Student: The target is a glyoxalase from Verrucomicrobiota: MRIKGLAFVGIPVTDMPRARAFYEGVLGLKVSEEMMSGKWVEYSLGTNTLAIASVGPQWLPSDQGTGAALEVENFDEAVKSLKNRNIPFVVEAYESPCCWMAIIKDPDGNNIVIHKLKPENEKEPCL

The starting nanobody is: QVQLQESGGGLVQAGGSLRLSCAASGRSISDAFLGWYRQAPGKEREFVATINADGDTNYADSVKGRFTISRDNAKNTVYLQMNSLKPEDTAVYYCAAYYVSYSSSPSDPPEVDIYWGQGTQVTVSS

A model of the two together, with the target as the first chain:
Amino acid sequence: MRIKGLAFVGIPVTDMPRARAFYEGVLGLKVSEEMMSGKWVEYSLGTNTLAIASVGPQWLPSDQGTGAALEVENFDEAVKSLKNRNIPFVVEAYESPCCWMAIIKDPDGNNIVIHKLKPENEKEPCL
Amino acid sequence: QVQLQESGGGLVQAGGSLRLSCAASGRSISDAFLGWYRQAPGKEREFVATINADGDTNYADSVKGRFTISRDNAKNTVYLQMNSLKPEDTAVYYCAAYYVSYSSSPSDPPEVDIYWGQGTQVTVSS
Repeated sequence: MRIKGLAFVGIPVTDMPRARAFYEGVLGLKVSEEMMSGKWVEYSLGTNTLAIASVGPQWLPSDQGTGAALEVENFDEAVKSLKNRNIPFVVEAYESPCCWMAIIKDPDGNNIVIHKLKPENEKEPCL
Repeated sequence: QVQLQESGGGLVQAGGSLRLSCAASGRSISDAFLGWYRQAPGKEREFVATINADGDTNYADSVKGRFTISRDNAKNTVYLQMNSLKPEDTAVYYCAAYYVSYSSSPSDPPEVDIYWGQGTQVTVSS
């Protein structure tokens, strides 16, 4: 088996209108596709796709599971925007050798990572 | 305690235009995520258009280029301008307002308070 790439990352949600208020309302994501009578919504993020889905009891939200990392254009502006909305951080904004990161939650308790990779000329090896 | 009232629906010929309005009372819409949804007989309610507090919009593919959502925070009102109407646009149109709030605990998920209007009928005849 040869993997060609990442097709999408799916996030399970329990209430689609509620979830869209976060992903589109707070995060400002642009809908690229809607399927399954609105139970599957996709956001095109450059070459990658984030999906939110309410597709049944076999796929449920978790506050201890995998989190999607969303690359922002400007980390300081993103953090300022979230703080202006009084959004608490599960993990406060911090700097590593290769990136800046912070963690927040969606309405179902899924972790969402806000991420900015450092420019190549500014980052240090993470190893 | 937020109440939403739609208006501007009615009967229109195909190719025509309508402007729906949704007036909110009880709370300002300035920080709300606002939307229009529709439900045709025998079908599930579907997303039509949304606008967030920053003015970012999303549209269903079936209405993109024909419908425009807008907000007037001073009038506490959200609008849907519907152009080039088709018979398949026939539905009851609902407005919705979503208020996202967080507790002081970062381990708690955000809460979303959702308010729906009662709906306005749009009928597009051929």

Every structure and effect discussed here rests on a computed prediction of the interface, not on measurement.

Say whether Tyr102→Ser in the binder, numbering sequentially along each chain, is predicted to hurt or help binding.

Tutor: It is predicted to help greatly. In CDR3, Tyr102 rests against the target's Ile87 and Pro88. Serine gives up Ile87, keeps Pro88 and meets Asn86, forming a backbone-to-backbone hydrogen bond with it. Nearby, binder Pro110 gains target Phe22, though binder Pro106 leaves Pro88. The smaller side chain may let the two backbones approach. This mutant becomes the reference.

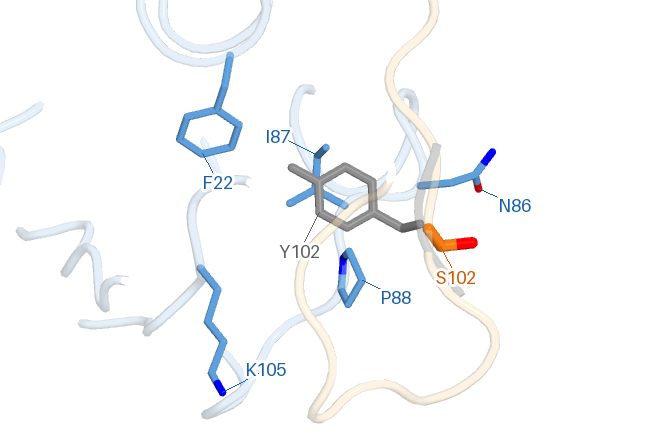
Tyr102→Ser, with the old side chain gray, the new one orange, and target residues including Asn86, Ile87 and Pro88 blue. Only one of the repeated predictions is pictured each time, with dashes for its possible hydrogen bonds; the text goes by what most predictions agree on, which may be fewer bonds.

Student: Is Thr50→Lys a neutral change as far as predicted binding goes?

Tutor: No, it is predicted to be severely detrimental. Thr50 in CDR2 only grazes target Glu24. Lysine might seem a good partner for that acid, but the mutant cannot be placed reliably on the target. Perhaps there is too little room for so long a side chain.

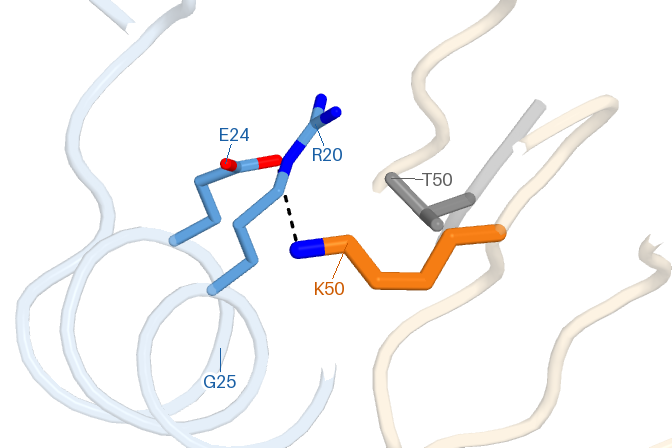
Thr50→Lys beside target Arg20, Glu24 and Gly25.

Student: Is the interaction likely to be reinforced by Pro109→Phe?

Tutor: No, it is expected to be badly undermined. Pro109 in CDR3 lies against the target's loop residues Pro107 and Gly109, and with phenylalanine no trustworthy complex emerges. Proline restricts the backbone, so it may be holding CDR3 in a suitable shape.

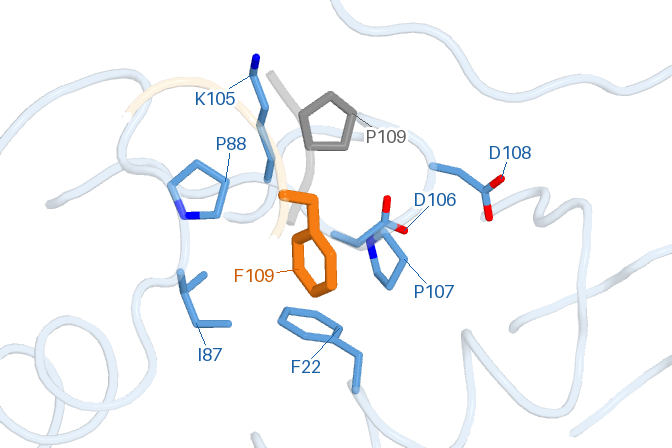
Pro109→Phe with target residues including Lys105, Asp106 and Pro107.

Student: With Tyr98→Val, does the modelled binder become less sticky toward the target?

Tutor: No, it is predicted to be about equally sticky. Tyr98 in CDR3 touches Pro17 and Ala21 on a target helix, while valine reaches only Ala21. New framework contacts may compensate, among them binder Tyr37 against target Pro17 and a salt bridge from binder Glu44 to target Lys39. The reference keeps tyrosine.

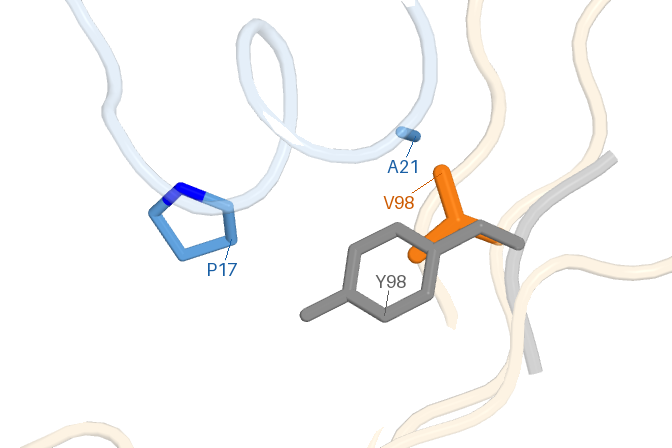
Tyr98→Val beside target Pro17 and Ala21.

Student: After Phe33→Val, does predicted binding go down?

Tutor: Yes, computed binding goes down. The ring of Phe33, in CDR1, spreads across the target helix at Arg20, Ala21, Glu24 and Gly25. Valine retains only Gly25. It is still hydrophobic, but apparently too small to cover this patch.

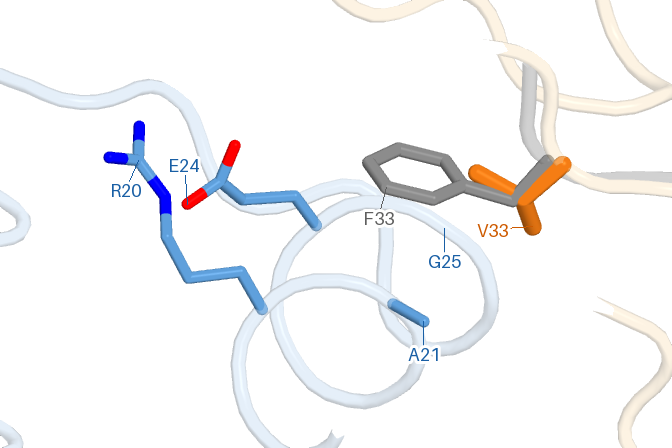
Phe33→Val with target Arg20, Ala21, Glu24 and Gly25.

Student: Does Ser105→Tyr hurt or help in the prediction?

Tutor: It hurts predicted binding. Neither serine nor tyrosine makes a consistent target contact from this CDR3 position, so the contacts do not explain the loss.

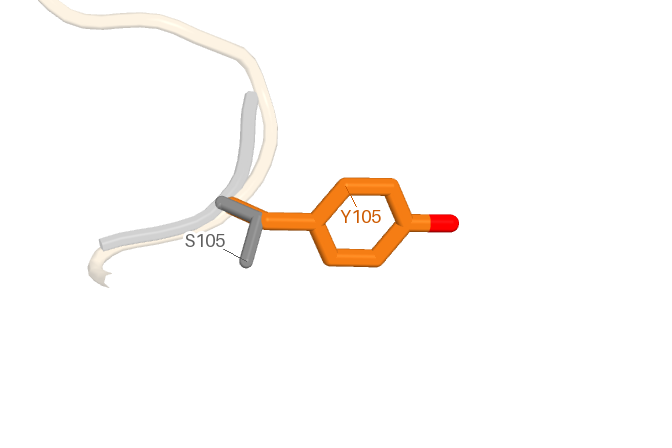
Ser105→Tyr, with no target residue close enough to draw.

Student: Is Phe33→Lys expected to be neutral?

Tutor: No, it is predicted to be highly detrimental, and the mutant has no dependable bound arrangement. A flexible, charged side chain is probably a poor replacement for a ring lying across the helix, even with target Glu24 nearby.

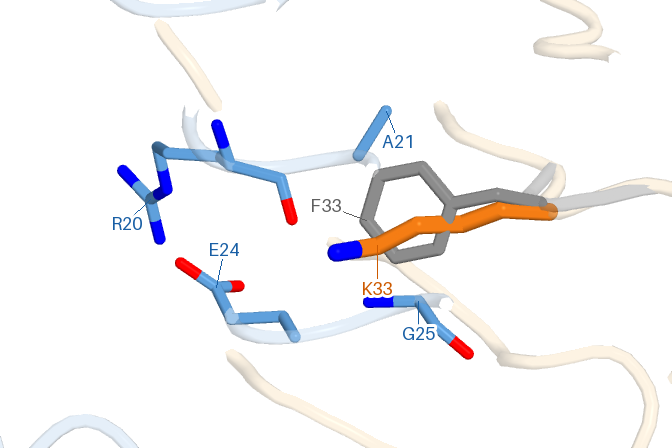
Phe33→Lys laid onto the reference's pose, with target Arg20, Ala21, Glu24 and Gly25.

Student: Is Ile114→Asp likely to reinforce the interaction?

Tutor: Yes, the modelled interaction is reinforced. This CDR3 position has no stable contact with the target before or after, so direct contacts cannot account for the gain. An effect on loop shape or overall charge is possible, but that is conjecture. Asp114 joins Ser102 in the reference.

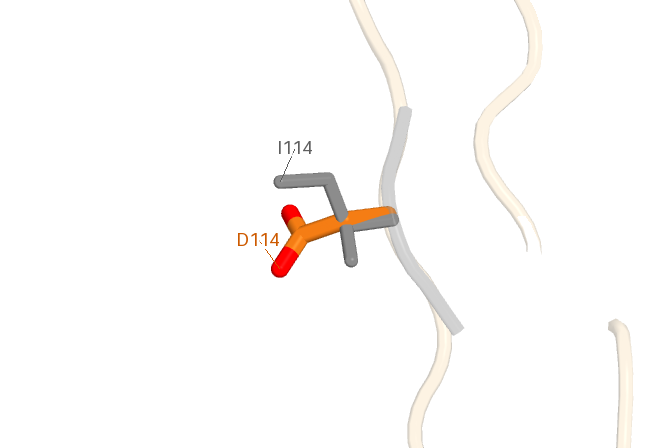
Ile114→Asp, with no target residue near enough to show.

Student: Is the binder expected to become less sticky with Thr57→Trp?

Tutor: No, it is computed to be about as sticky as before. Thr57 in CDR2 hydrogen-bonds to target Lys30 through its own backbone. Tryptophan preserves that bond and also leans against Lys30, to no evident benefit. Threonine stays.

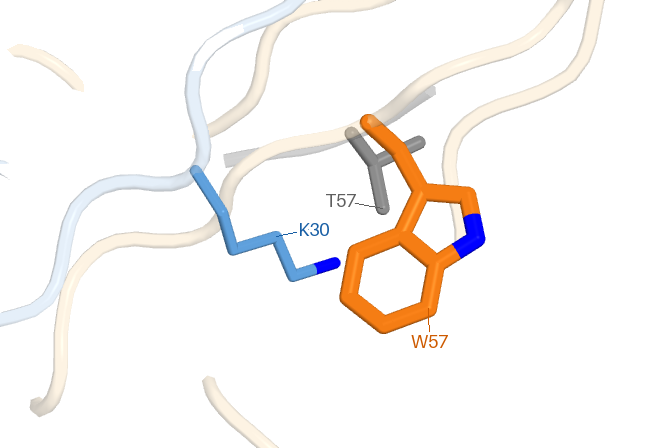
Thr57→Trp beside target Lys30.

Student: Does computed binding drop after Ser103→Trp?

Tutor: Yes, it is predicted to drop steeply. Ser103 in CDR3 just brushes target Pro88, and the tryptophan mutant finds no convincing position on the target. The large ring may disrupt the close approach of neighbouring binder Ser102.

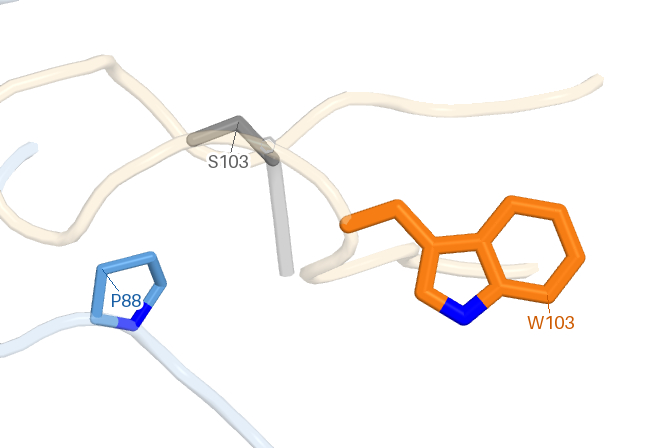
Ser103→Trp beside target Pro88.

Student: Say whether Asp108→Val hurts or helps modelled binding.

Tutor: It is predicted to hurt. The binder's Asp108, in CDR3, lightly touches target Pro88 and Lys105, and valine keeps only the touch on Pro88. Losing a negative charge near that lysine could matter, although the reference shows no salt bridge between them.

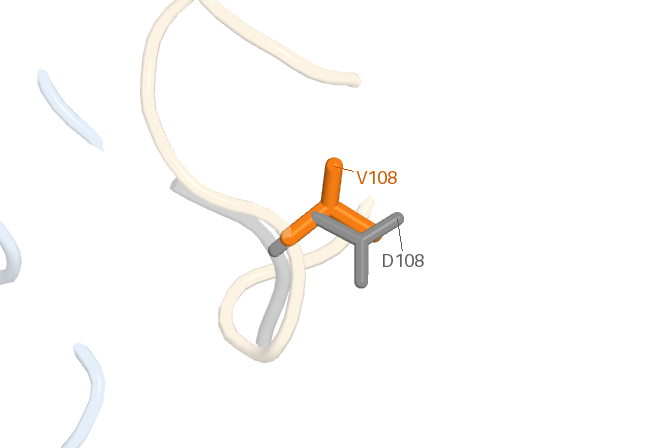
Asp108→Val in the binder, with no target residue close enough to draw.

Student: Is Pro109→Trp neutral for predicted binding?

Tutor: No, it is computed to be detrimental. Tryptophan keeps proline's contacts with target Pro107 and Gly109 and adds Asp63 and Lys105, but binder Ser102 no longer nestles against target Asn86. Together with the phenylalanine mutant, this suggests that proline's shape is worth more here than extra aromatic surface.

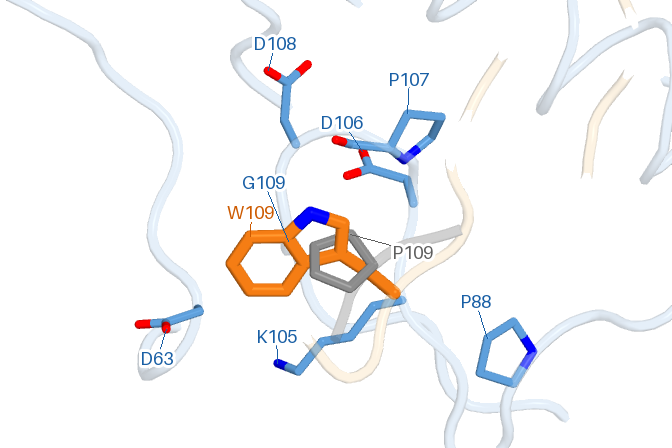
Pro109→Trp with target residues including Asp63, Lys105, Pro107 and Gly109.

Student: Is Phe33→Ser expected to strengthen the interaction?

Tutor: No, it is expected to weaken it. The ring's broad coverage shrinks to faint contact with target Ala21 and Gly25, and binder Val100 loses Ala21. Binder Thr50 and Asn52 gain hydrogen bonds to the helix, but these apparently cannot replace the lost packing.

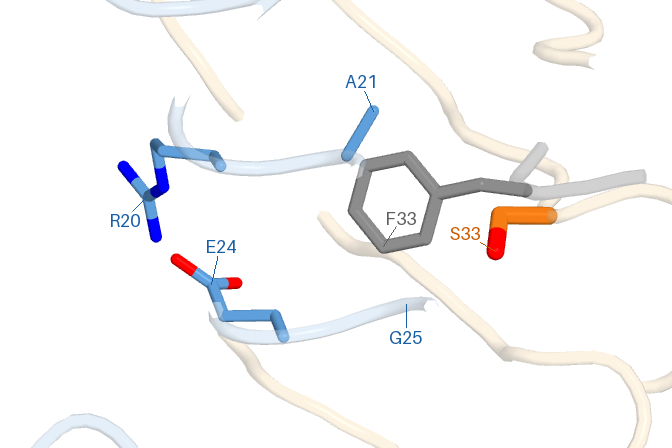
Phe33→Ser with target Arg20, Ala21, Glu24 and Gly25.

Student: With Tyr98→Leu, does the modelled binder become less sticky?

Tutor: No, it is predicted to become stickier. Leucine holds both of tyrosine's target partners, Pro17 and Ala21, and the binder's framework Trp116 now also meets Pro17. Leucine may be long enough to span the pair, unlike valine, yet compact enough to let its neighbours close in. The reference now carries Leu98 as well.

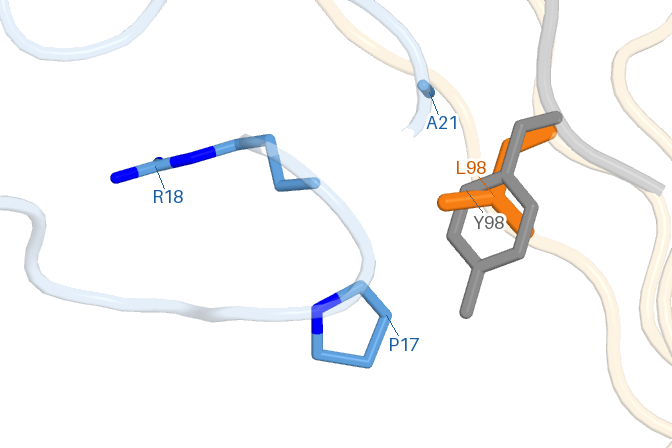
Tyr98→Leu beside target Pro17, Arg18 and Ala21.

Student: After Leu98→Val, does predicted binding go down?

Tutor: Yes, computed binding falls sharply. The shorter valine keeps target Ala21 but loses Pro17, which supports the idea that reach matters. Valine roughly matches tyrosine in the earlier comparison, but here it faces a better reference, and Asp114 is also present.

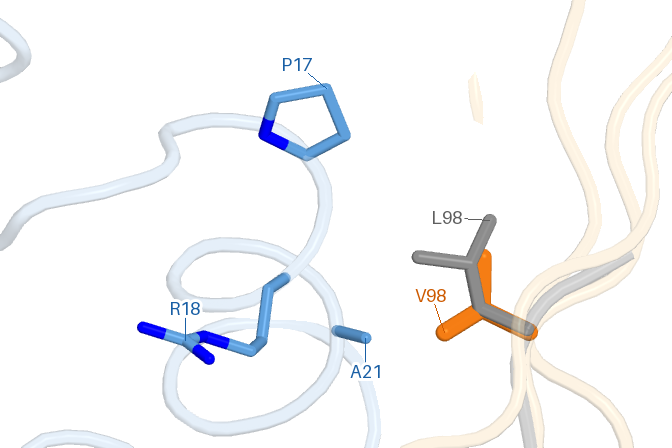
Leu98→Val beside target Pro17, Arg18 and Ala21.

Student: Does Thr57→Val hurt or help?

Tutor: Neither, as predicted binding stays about level. Valine replaces threonine's hydroxyl with a methyl group, and the backbone hydrogen bond to target Lys30 persists. The hydroxyl seems dispensable, and the reference is unchanged.

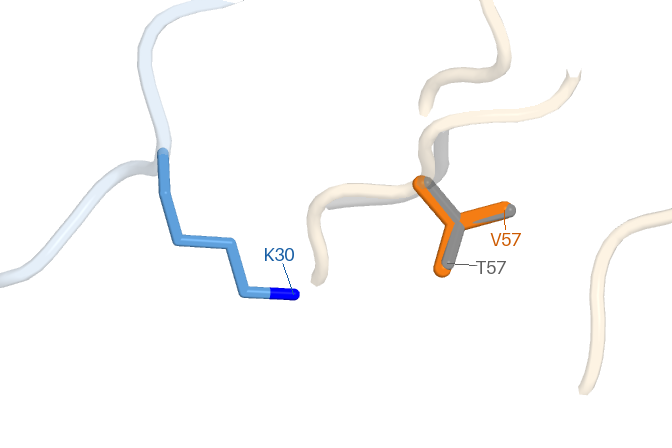
Thr57→Val beside target Lys30.

Student: Is Val100→Glu a neutral substitution?

Tutor: No, it is predicted to be strongly detrimental. Val100 in CDR3 sits against the target's nonpolar Ala21 and Val26. Glutamate keeps only Val26, and binder Ser102 loses both its hydrogen bond and its packing with target Asn86. Burying a charge is costly, so the loop may shift to avoid it.

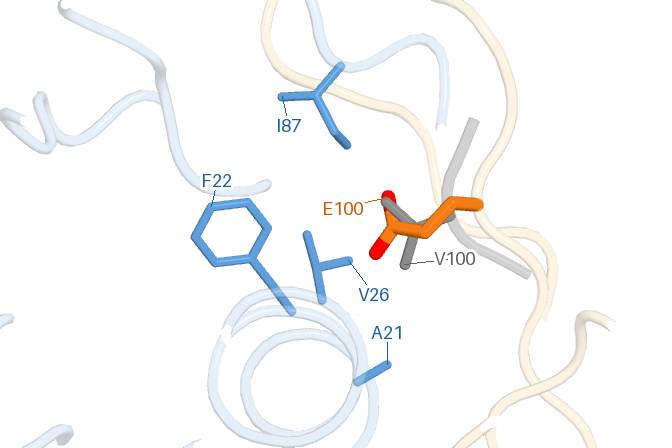
Val100→Glu with target Ala21, Phe22, Val26 and Ile87.

Student: Is the interaction likely to be reinforced by Thr57→Phe?

Tutor: No, the predicted interaction is left much as it is, and threonine stays. The bond to target Lys30 survives again. Since it comes from the binder's backbone, it plausibly tolerates side chains as different as valine, phenylalanine and tryptophan.

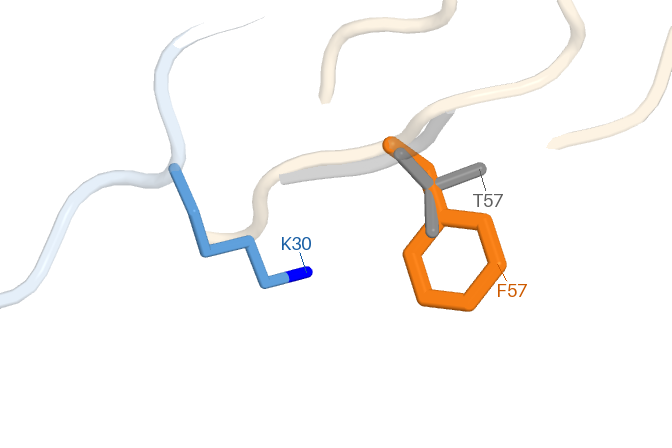
Thr57→Phe beside target Lys30.

Student: Which design comes out best overall?

Tutor: The one combining Tyr102→Ser, Ile114→Asp and Tyr98→Leu. Its complex is confidently modelled, and it is predicted to bind far better than the starting nanobody.

Its sequence is: QVQLQESGGGLVQAGGSLRLSCAASGRSISDAFLGWYRQAPGKEREFVATINADGDTNYADSVKGRFTISRDNAKNTVYLQMNSLKPEDTAVYYCAALYVSSSSSPSDPPEVDDYWGQGTQVTVSS

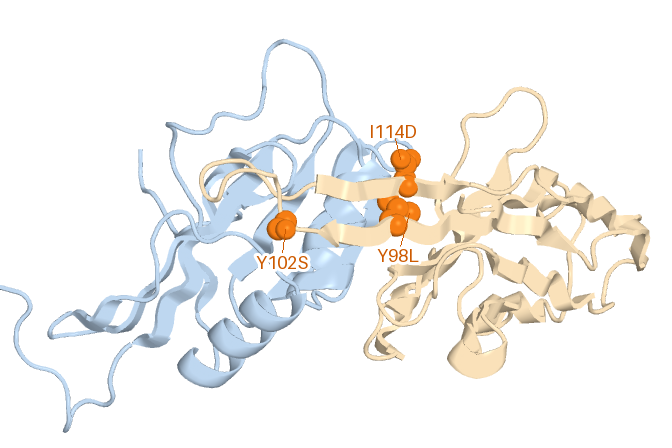
The whole final complex, with the target pale blue, the binder pale orange and the side chains that differ from the start as orange spheres.

Student: What does this target want from a binder?

Tutor: The predictions favor well-fitted hydrophobic side chains along the target's helical stretch from Pro17 to Val26. On the binder, that means an aromatic ring at 33, leucine's reach at 98 and a nonpolar valine at 100, with framework Tyr37, Phe47 and Trp116 around them.

Against the target's loops, they favor a small residue at binder position 102, whose backbone bonds to target Asn86, and proline at 109, which lies with binder Pro110 against target Pro107. Aspartate is preferred to valine at binder position 108 and to isoleucine at 114, though the reasons are uncertain.

CDR2 supplies polar contacts: Asn52 and Asn58 hydrogen-bond to target Glu24, and Asp54 forms a salt bridge with target Arg85, although no mutant tests their worth. Position 57 bonds through its backbone and accepts every side chain tried.

The predictions argue against shrinking binder Phe33, placing lysine at 33 or 50 or glutamate at 100, and putting bulky aromatics at 102, 103, 105 or 109. They appear to reward a close fit more than added bulk.